# Editing a nanobody against a ferric uptake regulator

The target is a ferric uptake regulator from *Leeuwenhoekiella palythoae*, a member of the Fur family of transcriptional regulators. The site spans its N-terminal helix, a second helix, a strand and nearby loops.

Target sequence: MNSSEHILLNSKLRPTAMRILIFSFLRKHRQALTITDIESEFQKVSRSTVLRTIKTFEKKGLIHAIIDDSKYLKYALNDPNQPEHQNHLHLNCLSCNHTYCMYNYTLPQISIPPRYHVKTTQILVKGICDICQIK

Starting binder, a 115-residue nanobody: QVQLVESGGGLVQAGGSLRLSCAASGFTIKNAFMYWYRQAPGKEREWVAAISSDGGTTEYADSVKGRFTISRDNAKNTVYLQMNSLKPEDTAVYYCYVAWPFDYWGQGTQVTVSA

This is the structural model for those sequences.
Amino acid sequence: MNSSEHILLNSKLRPTAMRILIFSFLRKHRQALTITDIESEFQKVSRSTVLRTIKTFEKKGLIHAIIDDSKYLKYALNDPNQPEHQNHLHLNCLSCNHTYCMYNYTLPQISIPPRYHVKTTQILVKGICDICQIK
Amino acid sequence: QVQLVESGGGLVQAGGSLRLSCAASGFTIKNAFMYWYRQAPGKEREWVAAISSDGGTTEYADSVKGRFTISRDNAKNTVYLQMNSLKPEDTAVYYCYVAWPFDYWGQGTQVTVSA
Repeated sequence: MNSSEHILLNSKLRPTAMRILIFSFLRKHRQALTITDIESEFQKVSRSTVLRTIKTFEKKGLIHAIIDDSKYLKYALNDPNQPEHQNHLHLNCLSCNHTYCMYNYTLPQISIPPRYHVKTTQILVKGICDICQIK
Repeated sequence: QVQLVESGGGLVQAGGSLRLSCAASGFTIKNAFMYWYRQAPGKEREWVAAISSDGGTTEYADSVKGRFTISRDNAKNTVYLQMNSLKPEDTAVYYCYVAWPFDYWGQGTQVTVSA
């Protein structure tokens, strides 16, 4: 059985061929991906099918949306040990413009005025990724 | 950061038993499927066994069914492969593997089964 198939079943999703293909593509790349990135890989799949699939994965806690400085949402895999993914650390590489989710990292403590009720914290760090540092 | 380290391999006579361990570090295995693969000399790496995150579902390749048992101890962050009734055909490097969020492989442990 395919590893993506096991993950989908464990998340109570029927592992259709489309779901397996799109989820496997997301697992293949360390960087967060746009809807257009996914569409470009699967030329015979409509944008609406990609959008529905991504929304389903998001609802099931498999992926999350990232807002960086680009005008398009990007999507990255959730940490299986934090399925709600309430606190996120992301690196946007200024050289390649990829955005990476930082896994297994403790967020720094941030003081927020007590009149605000915090639900989630997302930190976007801008720098140079490990791949681009080697170039 | 993510690391899988296999141990417990060695030389054993046919019909014997070995227990492999895979210790994970840099992540916790408690919500992940864990896998064993093996690669015999000159052959492609092949799947051996899989275990669900809570241990409730196990799957085995036909060649090892009834002889091998995959198990996990989430408190020790470790996966096991109990190998019984070993055959010379089981000789391979055995790899631990996890697929989420990304593909991570251990370095492998050698199992050699002599006739």

Numbering runs sequentially along each chain and follows no antibody scheme. All structures and outcomes here are predictions from a model, untested by experiment.

## The face against the N-terminal helix

Binder F33, in CDR1, rests against target H6 and N10. What does F33N do?

The edit is predicted to be harmful and is dropped. No reliable placement on the target emerges. Asparagine is smaller and more polar than phenylalanine, so it probably cannot replace the broad surface that the ring lays on the helix.

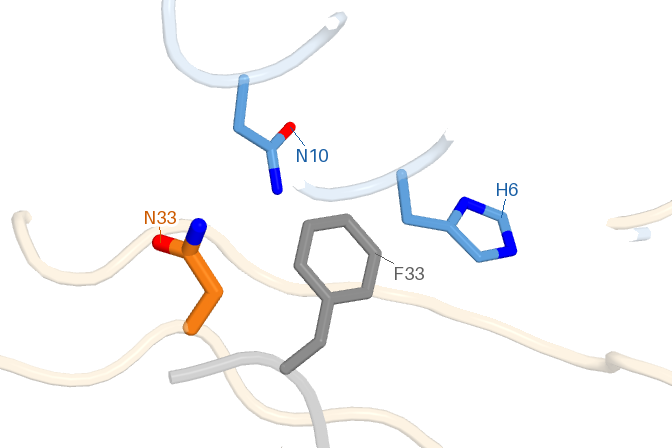
F33N beside target H6 and N10, with the old side chain gray, the new one orange and target residues blue. The close-ups each come from a single predicted structure, whose polar contacts are dashed; the text goes by what most predictions agree on, which may be fewer bonds.

Binder Y35 touches target S3, binder E59 touches M1, and both lie against H6 and hydrogen-bond to it. How do Y35N and E59F fare together?

Computed binding goes down, and the starting design stays. The new arrangement is uncertain. Either edit could disturb H6: asparagine has less reach than tyrosine, and a phenyl ring cannot reproduce glutamate's hydrogen bond.

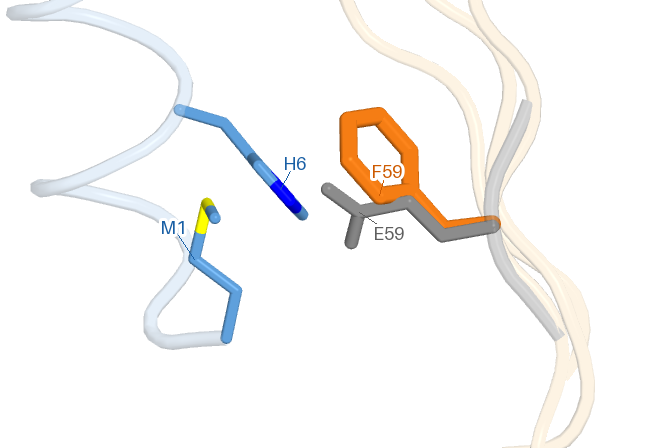
E59F, laid onto the earlier pose, near target M1 and H6.

What about F27L with Y35A, given that binder F27 only grazes target N104 while Y35 meets S3 and H6?

The pair is computed to be unfavorable and is set aside. The nanobody finds no settled position. Losing tyrosine's ring and hydroxyl is a plausible cause, although F27L could also alter the shape of CDR1.

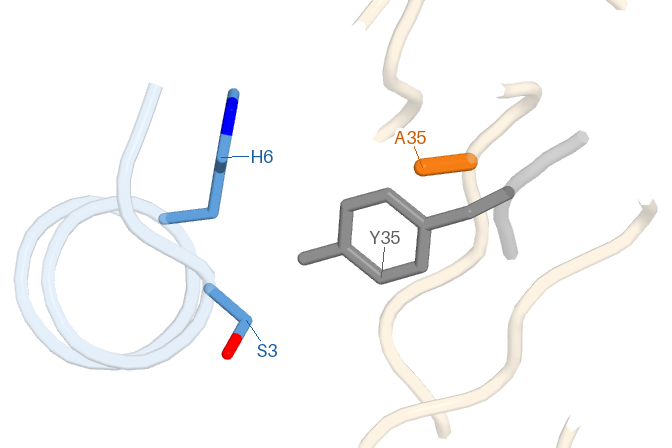
Y35A next to target S3 and H6.

## The central pocket and CDR3

Binder W100 sits among target I7, F23, L62 and P80 and hydrogen-bonds to the N78 backbone, while binder F33 covers H6 and N10. What follows from W100Y with F33Y?

The modelled interface improves, making this the best design so far. Y100 fits against target I7, F23, L77 and P80 and hydrogen-bonds to the backbones of both L62 and N78. Y33 keeps the old helix contacts. Binder N31 and S53 gain hydrogen bonds to target N10, although bonds to target S3, N81 and N104 are lost elsewhere. Tyrosine seems suited to a greasy pocket with exposed backbone groups, but the credit cannot be assigned to either edit alone.

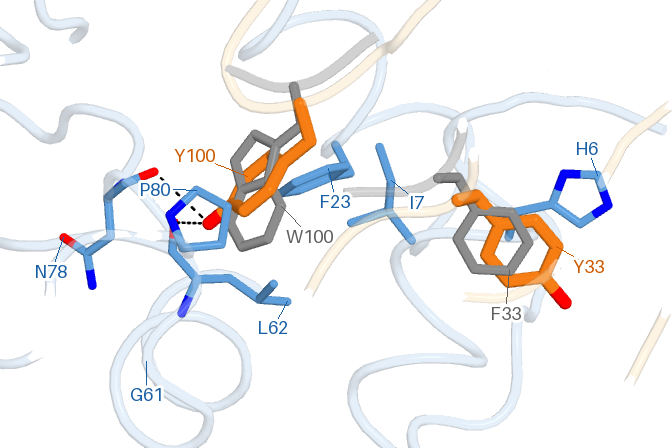
W100Y and F33Y among target H6, I7, F23, L62, N78 and P80.

Binder F27 now leans on target N81, and binder F102 on R30, L77 and Y103. What is the effect of F27L with F102Y?

Together they are predicted to be deleterious, so neither is kept. Y102 gains a hydrogen bond to the target's R30 backbone but leaves L77, and L27 hardly reaches N81. The added bond may not repay the lost packing.

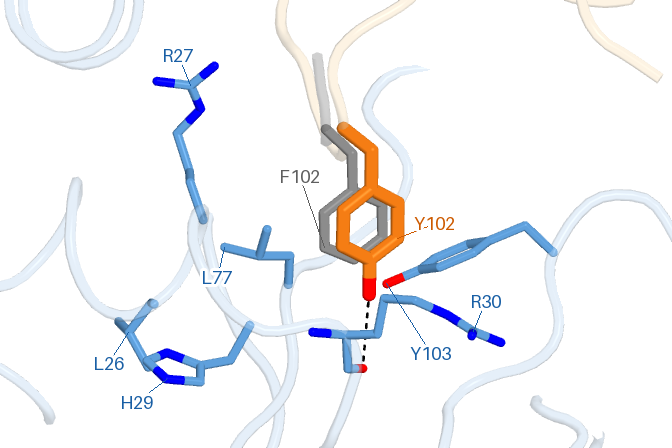
F102Y with target R27, R30, L77 and Y103.

Binder Y104 makes only glancing contact with target R30. How does the design respond to Y104Q?

Computed binding drops sharply, and the tyrosine stays. No dependable complex is predicted, which so small a contact does not explain. The ring may instead support the conformation of CDR3.

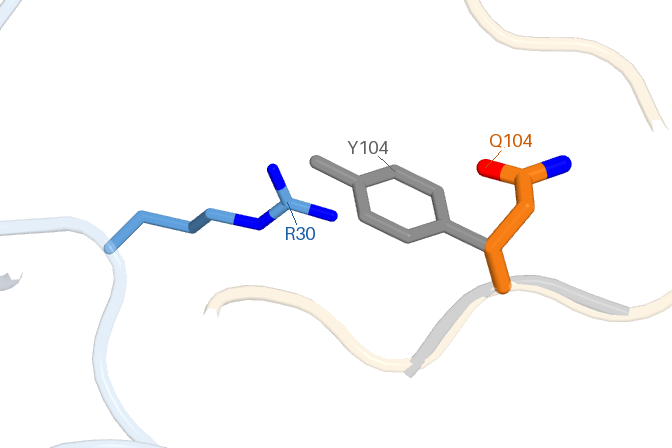
Y104Q, placed on the earlier pose, beside target R30.

## Around target H6 and N10

Binder Y33 lies across target H6 and N10. What happens with Y33T?

The edit is predicted to be very harmful and is discarded. The nanobody's placement becomes uncertain. Threonine retains a hydroxyl, but its short, branched side chain probably cannot cover the helix as a ring does.

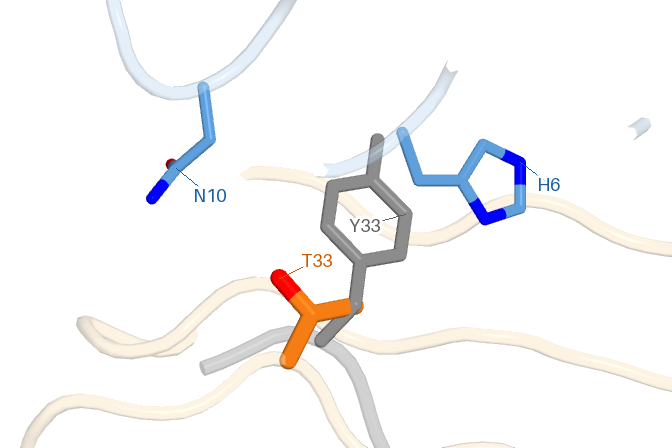
Y33T facing target H6 and N10.

Binder Y35 contacts target S3 and H6, and binder S53 hydrogen-bonds to N10. Where do Y35R and S53T lead?

The modelled interface deteriorates badly, leaving the best design so far unchanged. No new contacts can be trusted. Flexible, charged arginine may be a poor partner for target H6, or threonine's extra methyl may crowd N10.

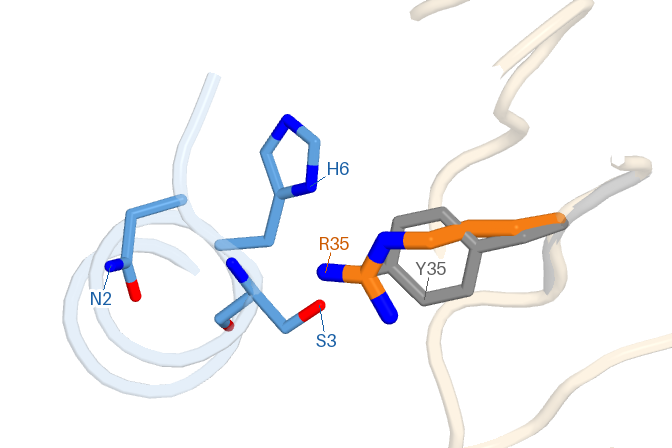
Y35R, overlaid on the earlier pose, near target N2, S3 and H6.

## CDR1 and the target's P80–N81 loop

Binder F27 rests on target N81. What does adding a hydroxyl through F27Y do?

Computed binding goes up, and the edit is carried forward. Y27 now lies against target P80. Binder T28 gains a hydrogen bond to target N81, and the S53 backbone gains one to N10. In exchange, binder N31 and Y97 lose bonds to target P80 and R27, respectively, and Y35 leaves S3. The hydroxyl has no evident target partner, so the benefit may come from a resettling of the interface.

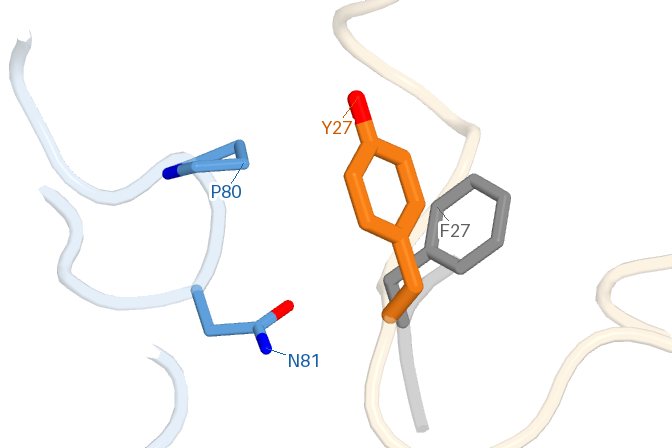
F27Y alongside target P80 and N81.

Binder G26 and T28 hydrogen-bond to target N81 through their backbones, and T28 also uses its side chain. How do G26K and T28V fare?

The pair is predicted to be beneficial and joins the best design so far. The backbone bonds persist, and V28 nestles against N81 where threonine offered a hydroxyl. The lysine side chain has no evident partner. Valine's packing or a less flexible loop without glycine could explain the gain, but these are not separated.

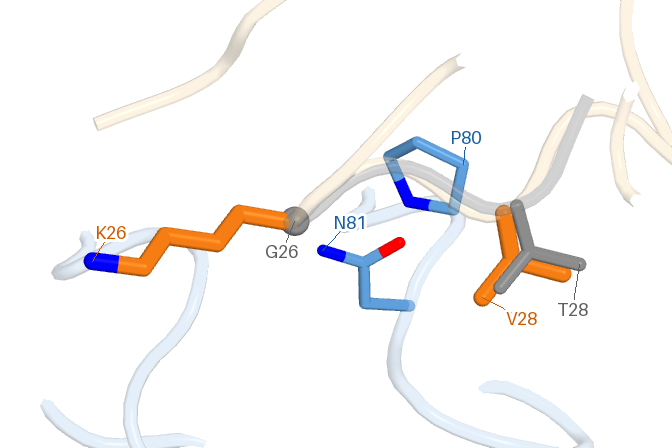
G26K and T28V by target P80 and N81.

## CDR3 and the hydrophobic patch

Binder S52 just brushes target N10, while binder P101 fits against L77, P80 and Y103. What comes of S52G with P101G?

This design is computed to be strongly unfavorable and is not retained. It has no well-defined position on the target. Replacing proline with glycine removes both nonpolar surface and backbone restraint, which may loosen CDR3, though S52G could contribute.

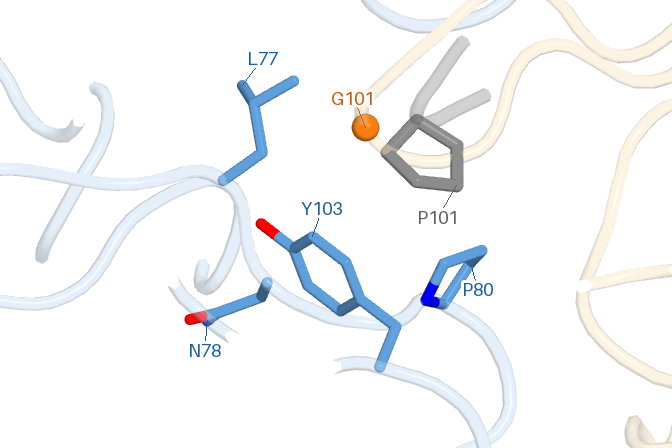
P101G amid target L77, N78, P80 and Y103.

Binder D103 forms a salt bridge with target R27, and P101 occupies the same patch as before. What if P101N is combined with D103E?

Computed binding falls steeply, and both edits are dropped. N101 still touches target L77 and Y103 but loses P80, and E103 makes no lasting contact. The backbone hydrogen bond to target R27 passes from binder A99 to Y100. Glutamate keeps the charge, so its extra length or a loop altered by losing proline probably breaks the salt bridge.

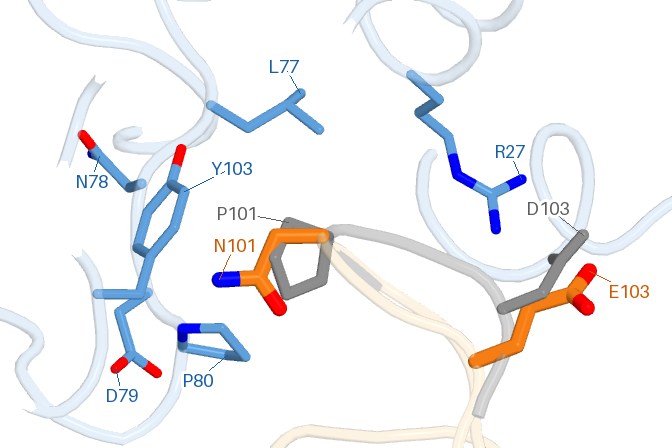
P101N and D103E with target R27, L77, P80 and Y103.

Binder Y100 fills the pocket of target I7, F23, L62 and P80, and Y33 covers H6 and N10. What do Y100S and Y33F produce?

They are predicted to be highly deleterious, so both tyrosines remain. F33 preserves the helix contacts, but S100 gives up the pocket and its backbone partners for a hydrogen bond to target N81. The nanobody shifts, rearranging CDR1's contacts. An emptied pocket is the likelier cause, although neither edit is isolated.

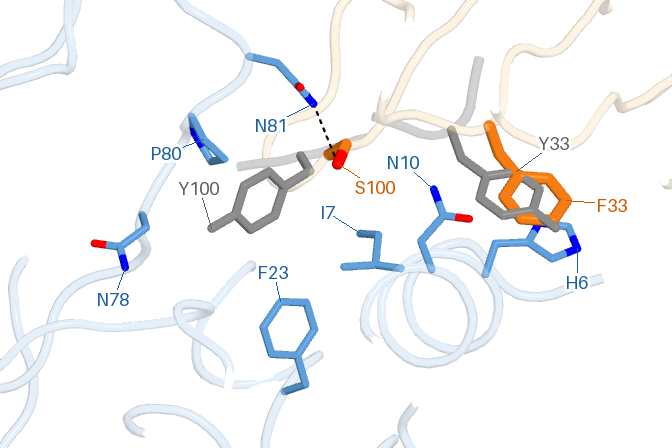
Y100S and Y33F among target H6, I7, N10, F23, P80 and N81.

Binder Y100 occupies that pocket next to P101, which meets target L77, P80 and Y103. How do the nonpolar replacements Y100I and P101A perform?

The modelled interface deteriorates severely, and the pair is left behind. No convincing arrangement emerges. Hydrophobicity alone appears insufficient: isoleucine lacks tyrosine's reach and hydroxyl, and alanine lacks proline's rigidity.

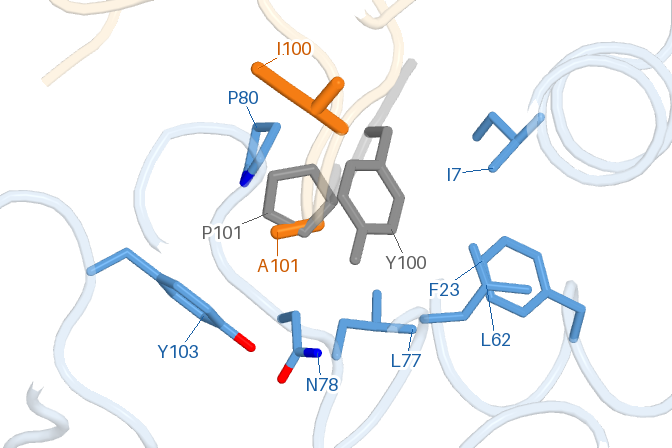
Y100I and P101A near target I7, F23, L62, L77, P80 and Y103.

## Along the helix from target S3 to N10

Binder Y35 touches and hydrogen-bonds to target H6, while the backbone of binder A99 bonds to R27. What results from Y35T with A99P?

The combination is computed to be very unfavorable and is not adopted. P99 keeps the R27 bond and adds contact with target S3 and I7. However, T35 has no steady partner, and binder E59 no longer lies against H6. Uncovering this histidine may cost more than the new packing supplies.

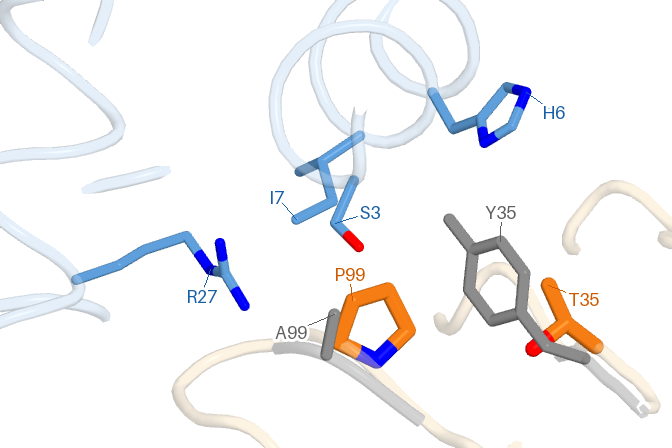
A99P and Y35T beside target S3, H6, I7 and R27.

Binder A50 scarcely reaches target H6, the partner of Y35. What is the outcome of Y35V with A50E?

Computed binding goes far down, so the best design so far stands. The complex cannot be placed reliably. Valine is probably too short to engage H6, and glutamate may push a charge into a tight space.

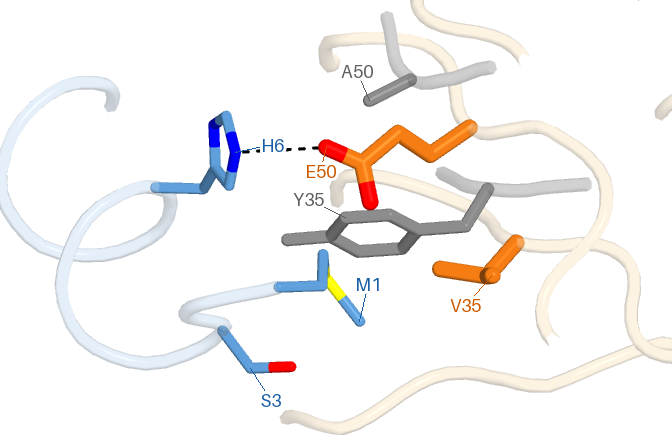
Y35V and A50E near target M1, S3 and H6.

Binder Y33 presents its ring to target H6 and N10. What does Y33L change?

The edit is predicted to be strongly harmful and is rejected. L33 retains both contacts and even adds target I7, but the backbones of binder N31 and S53 lose their bonds to N10, and K26 loses its bond to N81. New bonds to target P80 and S3 apparently do not compensate. A flat ring may help position the neighboring loops, consistent with the asparagine and threonine results.

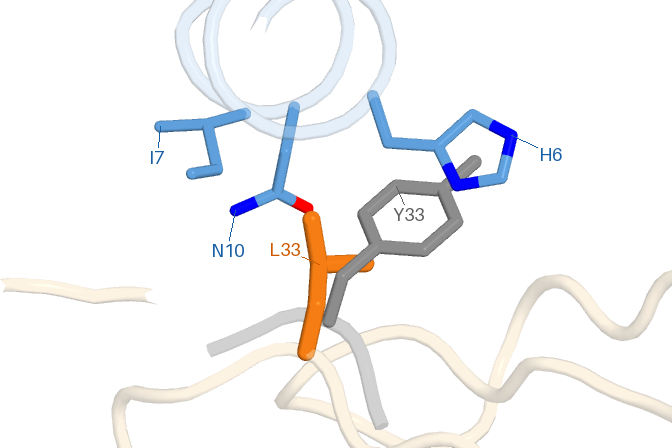
Y33L against target H6, I7 and N10.

## The whole interface

The best design overall carries G26K, F27Y, T28V, F33Y and W100Y. It is computed to be far more favorable than the start, and its interface is predicted with moderate confidence.

Final sequence: QVQLVESGGGLVQAGGSLRLSCAASKYVIKNAYMYWYRQAPGKEREWVAAISSDGGTTEYADSVKGRFTISRDNAKNTVYLQMNSLKPEDTAVYYCYVAYPFDYWGQGTQVTVSA

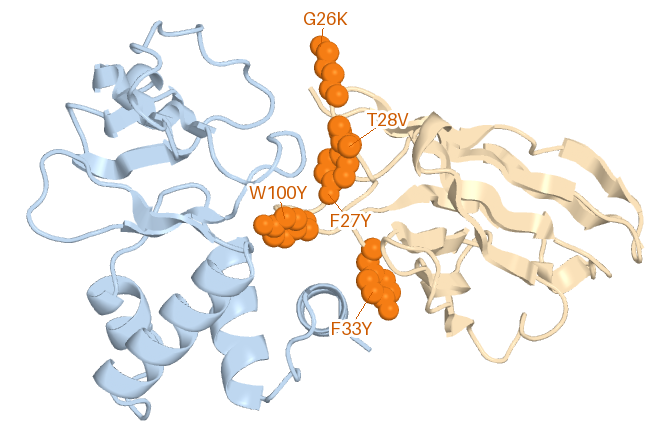
The final complex, with the target pale blue, the binder pale orange and side chains that differ from the start as orange spheres.

The predictions favor a binder whose CDR3 fills the target's I7, F23, L62 and P80 pocket with an aromatic residue able to bond to the backbone, as Y100 does. Beside it, the favored designs keep rigid P101, nonpolar F102, the D103 salt bridge to target R27, and Y104 despite its slight contact.

Against target H6 and N10, they favor an aromatic ring at binder position 33 and retain Y35, S53 and E59, although those three are only ever changed alongside other edits. At the target's P80–N81 loop, they favor binder Y27 and the K26/V28 pair with its backbone hydrogen bonds.

The predictions argue against replacing the rings at binder positions 33, 35, 100 and 104 with nonaromatic side chains, giving up P101, or accepting a new contact at the expense of established packing and hydrogen bonds.